User: What is the target, and where does the binder sit?

Reply: The target is an EthD family reductase from Pseudomonadota. The binder, a nanobody, is modelled against a site made of helices, neighbouring strands and nearby loops. All structures and binding outcomes here are computed rather than measured.

User: Here is the target: MGKTYTKRLGILRRKDGLTHEQFVDHWMNRHAPLCMKLPGLRRYSVNLVDRGRFPHFDYDGFSELWFDSEADLTAALQSEEGRTLLADLPNFAKDVSPILSVETQMLWP

And the starting nanobody: QLQLVESGGGLVQAGGSMRLSCAASRNIIGYRMGWHRQAPGKQRELVAKIYLESTYYADSVKGRFTISRDNTKNTVYLQMNSLKVEDTAVYYCAAQLDVGLPEYWGQGTQVTVSS

In silico complex, binder last:
């Protein structure tokens, strides 16, 4: 409570040739389970963009990964689980924009 | 470890074309791949990147250079057309699995464009 996390966002565009339904199915049922195996992962969420309400936003969704430190994030991505996770991206994403940030929890449940 | 070996460099006349190849020692699926160059007396600069289905080009090469990849051959290419004397440099292949992870670099291949 009040803890500072290293947070990685992955902002995704859907692979050309996939329907929205196929993109979501792969992300939720194939990719996300791989992500949940990352060592040191503290929290994880997948966020689908409401394209009907936000048609000018060029991205289809984003993931949020929380780690205790940047070193823990780096170790997770270099792990066997991390390599497997990143190698799955070409199956459903045409681009992923990674962002590193430091999260300060101002109001948290 | 990922090892990268560039080939295809040499001497070419201005206005000419050349294709560089970068052979990787293992599967490059999931890697961010790129070409950089370093001209004499200048800092190394990014020329082109390819990741998944997205590409990026430096303004100085847009419309003249094309990056591509063949995952079945673990190879990345740089097609260079309409070459200029100012394109003369050592060209380096680079790979990075994700932001914050180690970059892997080849030893470079010389491209010399004569007028």

Numbering runs sequentially along each chain. What happens with aspartate in place of the binder's Leu97, in CDR3?

Reply: Predicted affinity falls sharply. Leu97 rests against target Leu86, whereas the variant has no reliable placement on the target. A charge is probably a poor partner for that hydrophobic side chain. The starting sequence remains the working design.

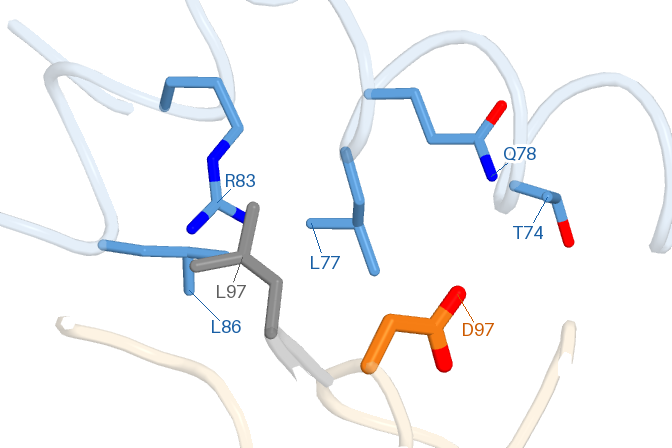
Aspartate in place of Leu97 near target Leu77 and Leu86, with the old side chain gray, the new one orange and target residues blue. Each close-up shows one of several predicted models, with close polar atoms joined by dashes; the text goes by what most predictions agree on, which may be fewer bonds.

User: What about asparagine in place of Leu52, in CDR2?

Reply: This variant scores far above the start and becomes the working design. Leucine lies against target Leu89, Pro90, Lys94 and Asp95. Asparagine keeps the Pro90 contact and hydrogen-bonds to the backbone of target Pro90 and Ala93. Its amide likely suits the backbone groups left available where a helix ends.

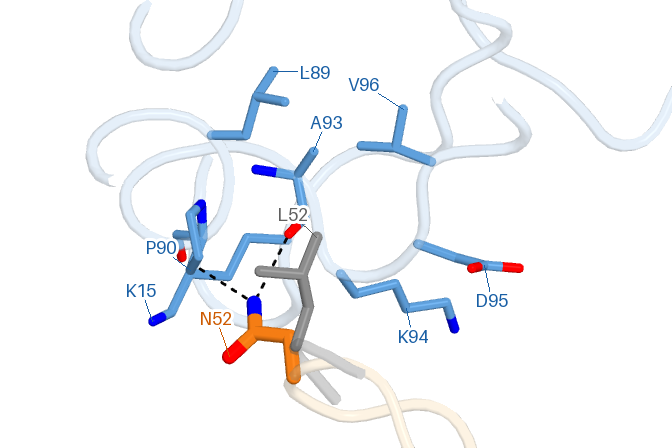
Asparagine in place of Leu52, near target Pro90, Ala93 and Lys94.

User: And arginine in place of Ile29, in CDR1?

Reply: Predicted affinity is about the same, so Ile29 stays. Isoleucine touches target Ala87, and its backbone hydrogen-bonds to target Arg83. Arginine instead meets target Pro90 and hydrogen-bonds to Asn91 and the Ala87 backbone, apparently an even trade.

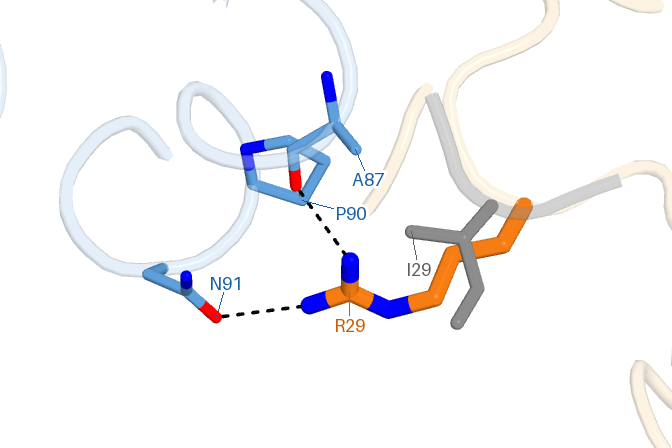
Arginine in place of Ile29, near target Ala87, Pro90 and Asn91.

User: How about phenylalanine in place of Asn52 with glycine in place of Glu53?

Reply: The pair is predicted to weaken binding greatly and is dropped. No dependable binding arrangement emerges. Phenylalanine cannot make asparagine's side-chain hydrogen bonds, and glycine lacks the side chain that Glu53 lays against target Lys15 and Lys94. Either loss could be responsible.

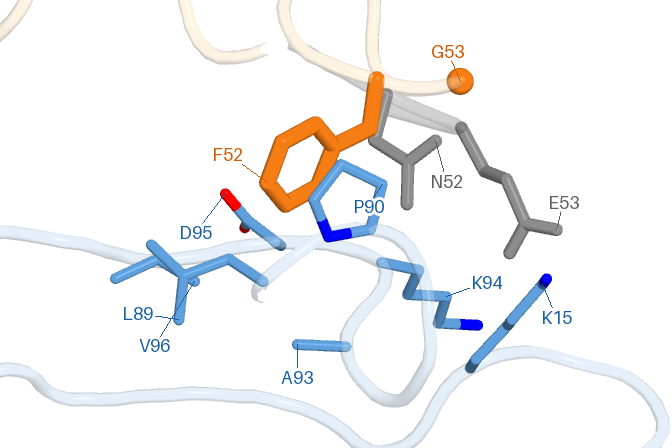
Phenylalanine in place of Asn52 and glycine in place of Glu53, near target Lys15, Pro90 and Lys94.

User: Suppose we put asparagine in place of Arg32 in CDR1, leucine in place of Asn52 and arginine in place of Glu53?

Reply: That scores below the working design and is not kept. Arg32 hydrogen-bonds to the target's Val96 backbone and touches its Pro98, while Asn32 holds no lasting contact. Leu52 trades hydrogen bonds for packing against target Asp95 and Val96, and Arg53 only grazes the surface. The binder also shifts, so the blame is hard to divide.

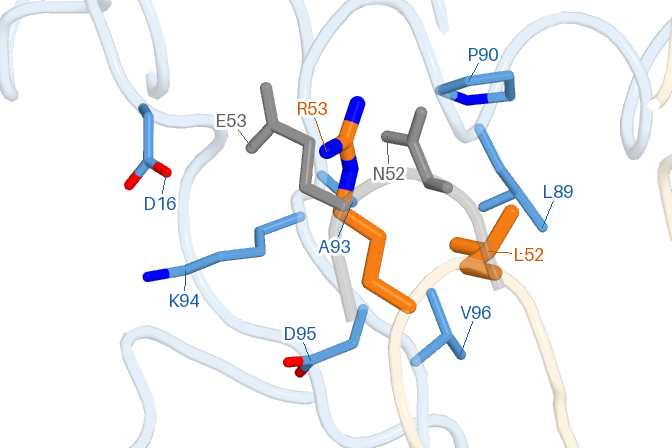
Leucine in place of Asn52 and arginine in place of Glu53, near target Lys94, Asp95 and Val96.

User: What do tyrosine in place of Ser54 and phenylalanine in place of Leu101 do?

Reply: Predicted affinity is much lower, and neither is kept. Ser54, in CDR2, hydrogen-bonds to the target's Lys94 backbone, and Leu101, in CDR3, nestles against target Thr74, Leu77 and Gln78. The variant cannot be placed with confidence, perhaps because one or both rings are too bulky.

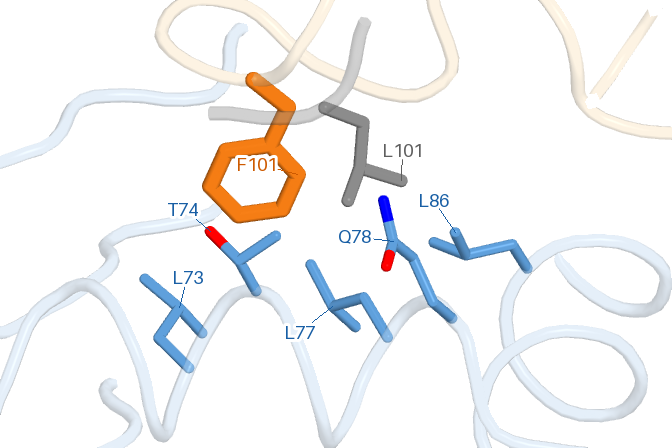
Phenylalanine in place of Leu101, near target Thr74, Leu77 and Gln78.

User: And glutamine in place of both Glu53 and CDR3's Pro102?

Reply: This variant underperforms badly in silico and is set aside. Gln53 holds target Lys94 but loses glutamate's contacts with target Lys15 and Asp16. Pro102 only brushes target Gln78, and Gln102 finds no steady partner. The binder shifts and its Arg32 loses target Val96 and Pro98, which may account for part of the drop.

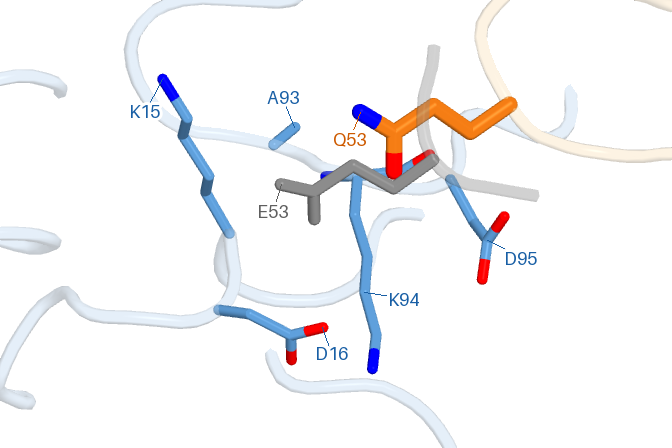
Glutamine in place of Glu53, near target Lys15, Asp16 and Lys94.

User: What about arginine in place of Ile29, serine in place of Gly30 and alanine in place of Ser54?

Reply: Predicted affinity rises, and all three enter the working design. Arg29 hydrogen-bonds to target Asn91, though it nears the like-charged target Lys15. Ser30, like glycine, only skims the helix. Ala54 gives up serine's hydrogen bond but still touches target Asp95. These contacts do not clearly explain the gain, and since Arg29 alone is neutral, the other substitutions or the combination probably matter.

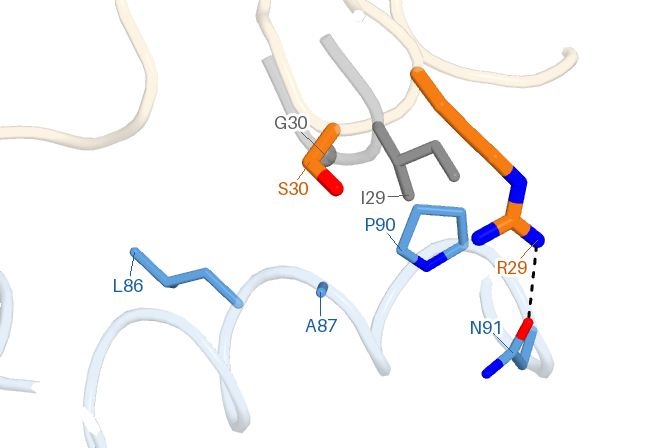
Arginine in place of Ile29 and serine in place of Gly30, near target Ala87, Pro90 and Asn91.

User: How about leucine in place of Ser30, tyrosine in place of Arg32 and isoleucine in place of Asn52?

Reply: The variant scores far below the working design, which stands. Leu30 adds packing against target Ala87 and Pro90, and Tyr32 preserves arginine's contacts with target Val96 and Pro98. Ile52, however, loses both hydrogen bonds to the target backbone, and Arg29 lets go of target Asn91. The added packing seemingly cannot repay those polar losses.

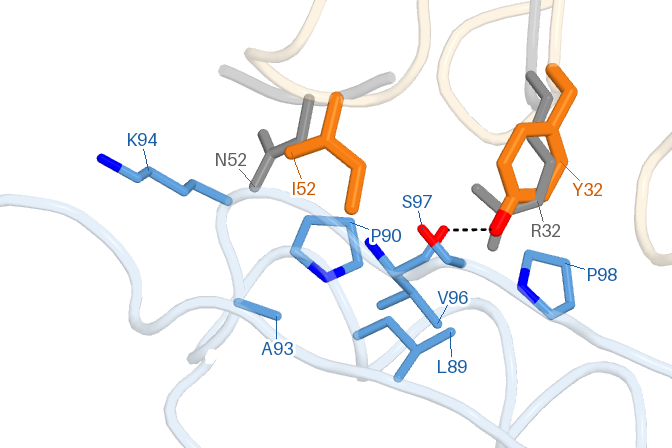
Isoleucine in place of Asn52 and tyrosine in place of Arg32, near target Pro90, Val96 and Pro98.

User: And tryptophan in place of Arg29?

Reply: Predicted affinity holds about level, so Arg29 stays. Tryptophan gives up the hydrogen bond to target Asn91, but bonds to the target's Ala87 backbone and lies against its Ala87 and Pro90. Quite different side chains appear able to serve here.

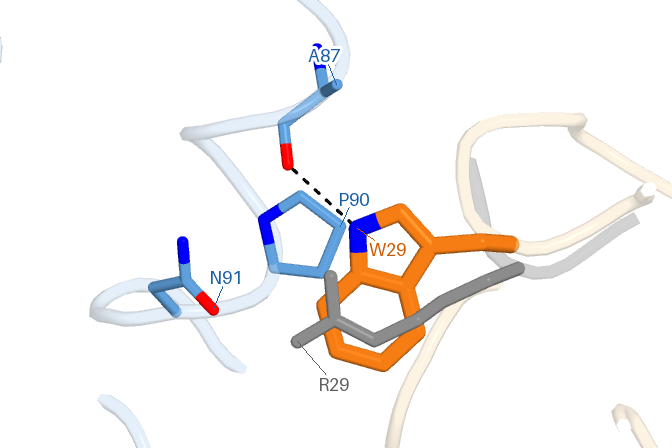
Tryptophan in place of Arg29, near target Ala87, Pro90 and Asn91.

User: What about threonine in place of Arg29?

Reply: It is predicted to weaken binding and is not adopted. Threonine loses the hydrogen bond to target Asn91 and scarcely reaches target Pro90. It probably offers too little length or surface to engage the helix.

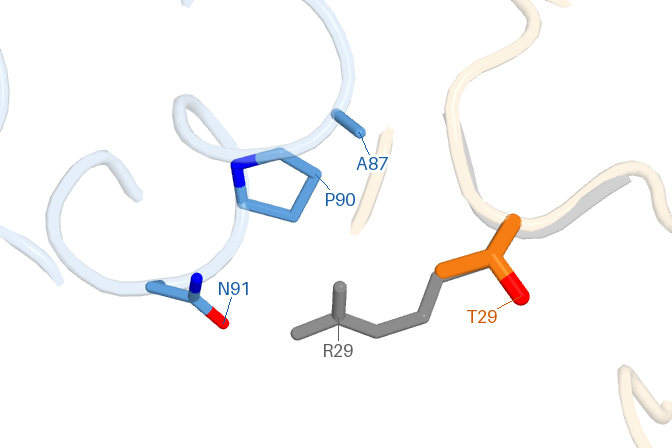
Threonine in place of Arg29, near target Ala87, Pro90 and Asn91.

User: And isoleucine in place of Arg29 with proline in place of Ser30?

Reply: Predicted affinity falls steeply, leaving the working design unchanged. Ile29 touches target Pro90 and Pro30 touches target Ala87, but the bond to target Asn91 goes, as does one from the binder's Gly100 backbone to target Thr74. Isoleucine matches arginine in the earlier comparison, so proline's rigid backbone is a suspect, though it is not tested alone.

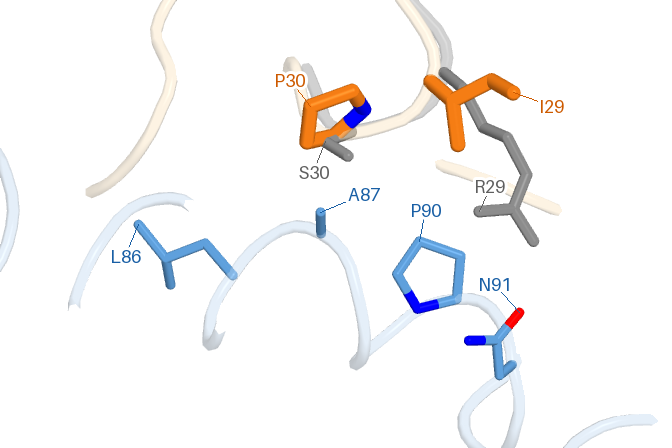
Isoleucine in place of Arg29 and proline in place of Ser30, near target Ala87, Pro90 and Asn91.

User: What happens with tyrosine in place of Arg29, proline in place of Ser30 and leucine in place of Asn52?

Reply: The combination heavily underperforms in silico and is discarded. Tyr29 meets target Pro90 without arginine's hydrogen bond, and Pro30 has no stable contact. Leu52 packs broadly but lacks asparagine's hydrogen bonds, while neighbouring Glu53 loses target Asp16. Again, packing seems a poor exchange for polar contacts.

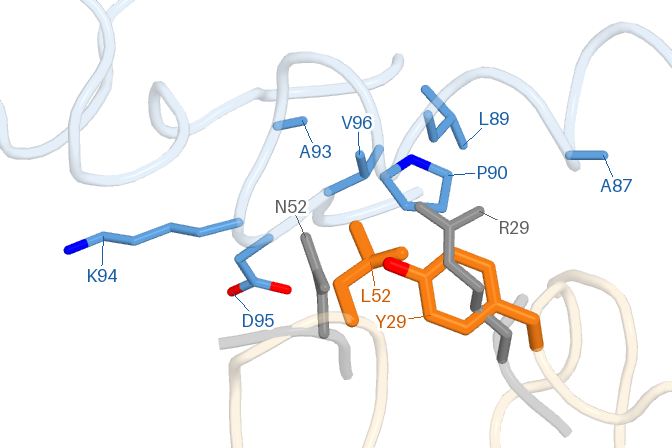
Leucine in place of Asn52 and tyrosine in place of Arg29, near target Pro90, Ala93 and Lys94.

User: How about histidine in place of Arg32 and asparagine in place of CDR2's Tyr56?

Reply: Predicted affinity is higher, making this the working design. His32 still touches target Pro98 and loses the hydrogen bond to target Val96, but it removes a positive charge beside target Arg8. Elsewhere, Glu53 gains a salt bridge to target Lys15, and Val99 reaches target Ile99. Reduced repulsion is a plausible cause. Neither residue at position 56 steadily contacts the target, yet an indirect contribution remains possible.

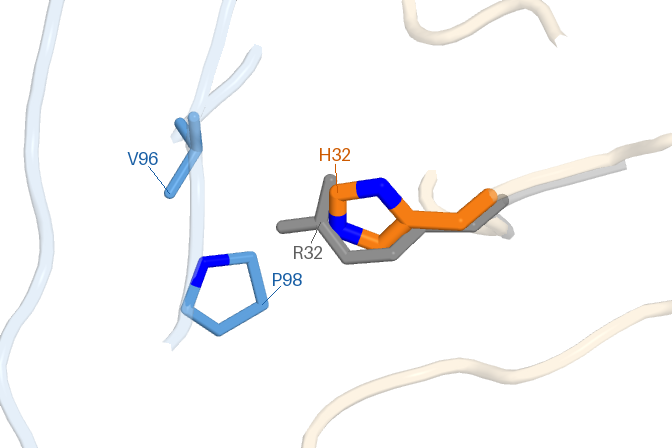
Histidine in place of Arg32, near target Val96 and Pro98.

User: And tyrosine in place of Gly100, in CDR3?

Reply: It scores below the working design, so glycine stays. The ring contacts target Arg8, Glu70, Leu73, Leu77 and Leu100, but glycine's backbone hydrogen bond to target Thr74 disappears. The binder's Arg29, His32 and Asp98 also lose contacts, suggesting that making room for the ring disturbs the wider fit.

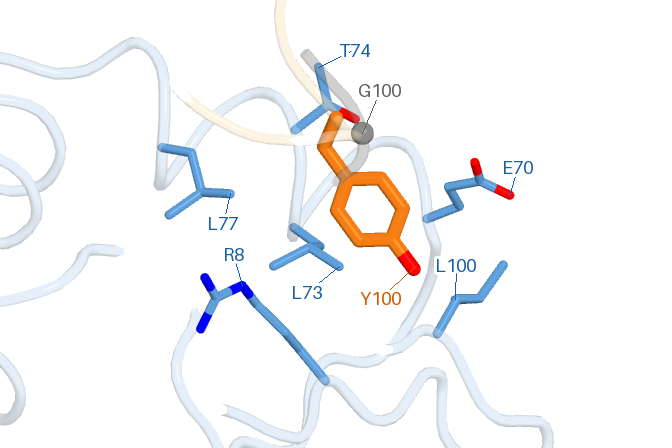
Tyrosine in place of Gly100, near target Arg8, Thr74 and Leu77.

User: What about phenylalanine in place of His32 and glutamate in place of Val99?

Reply: Together they are predicted to weaken binding and are not carried forward. Phe32 adds contact with target Val96, while Glu99 keeps target Pro98 and Leu100 but loses target Ile99. Hydrogen bonds to target Ala87 and Thr74 also vanish. A carboxylate may be ill suited to this hydrophobic strand, although the ring could share the blame.

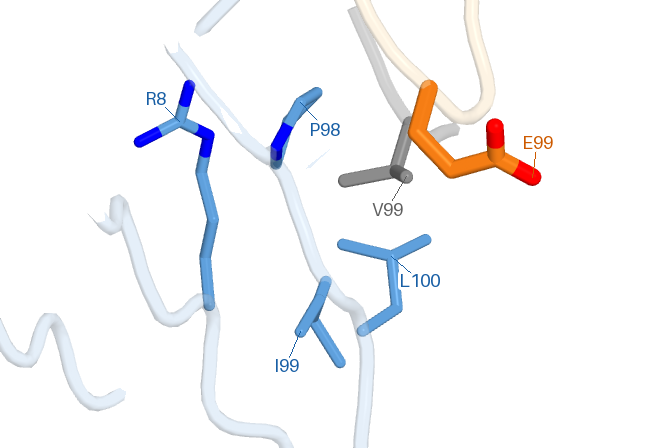
Glutamate in place of Val99, near target Pro98, Ile99 and Leu100.

User: And tyrosine in place of Arg29, glutamine in place of Glu53 and histidine in place of Leu101?

Reply: Predicted affinity is lower, and the working design stands. Tyr29 still hydrogen-bonds to target Asn91. Gln53 retains most of glutamate's contacts but cannot form the salt bridge to target Lys15, and His101 loses leucine's hold on target Leu77 and Gln78. Either loss may contribute, as may the missing bond from Gly100 to target Thr74.

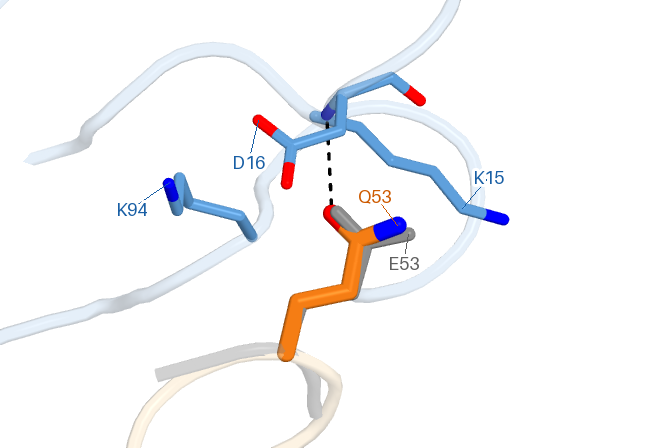
Glutamine in place of Glu53, near target Lys15, Asp16 and Lys94.

User: Which design comes out best overall?

Reply: The one carrying Arg29, Ser30, His32, Asn52, Ala54 and Asn56. It scores far above the start, and its interface is confidently predicted. Its sequence is: QLQLVESGGGLVQAGGSMRLSCAASRNIRSYHMGWHRQAPGKQRELVAKIYNEATNYADSVKGRFTISRDNTKNTVYLQMNSLKVEDTAVYYCAAQLDVGLPEYWGQGTQVTVSS

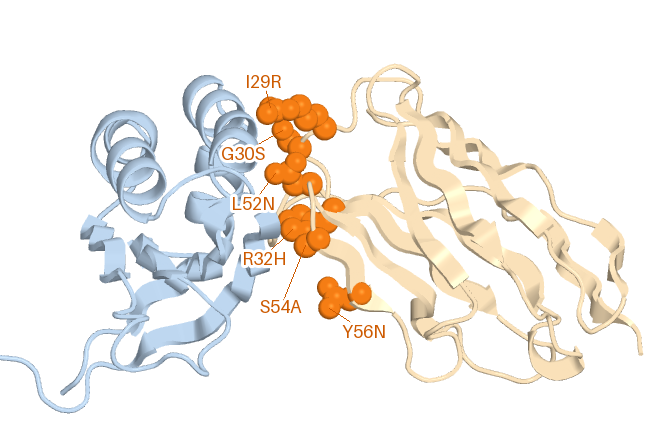
The final complex, with the target pale blue, the binder pale orange and side chains that differ from the start as orange spheres.

User: What does this target want from a binder?

Reply: The predictions most clearly favor asparagine at binder position 52, hydrogen-bonding to the backbone of target Pro90 and Ala93. Beside it, they favor glutamate at 53 facing target Lys15 and a small residue at 54, though that evidence comes from combined substitutions.

In CDR1, they favor a side chain at 29 that engages the helix, such as arginine or tryptophan, and possibly a mostly neutral histidine at 32, against target Pro98. In CDR3, they favor hydrophobic Leu97, Val99 and Leu101, with glycine at 100. The binder's Asp98 forms a salt bridge to target Arg8, but is never varied.

The predictions argue against aspartate at 97, threonine at 29 and tyrosine at 100, and against hydrophobic residues at 52. Less directly, they discourage proline at 30, glutamate at 99 and rings at 54 or 101. Extra packing tends not to pay when it costs hydrogen bonds and replaces none.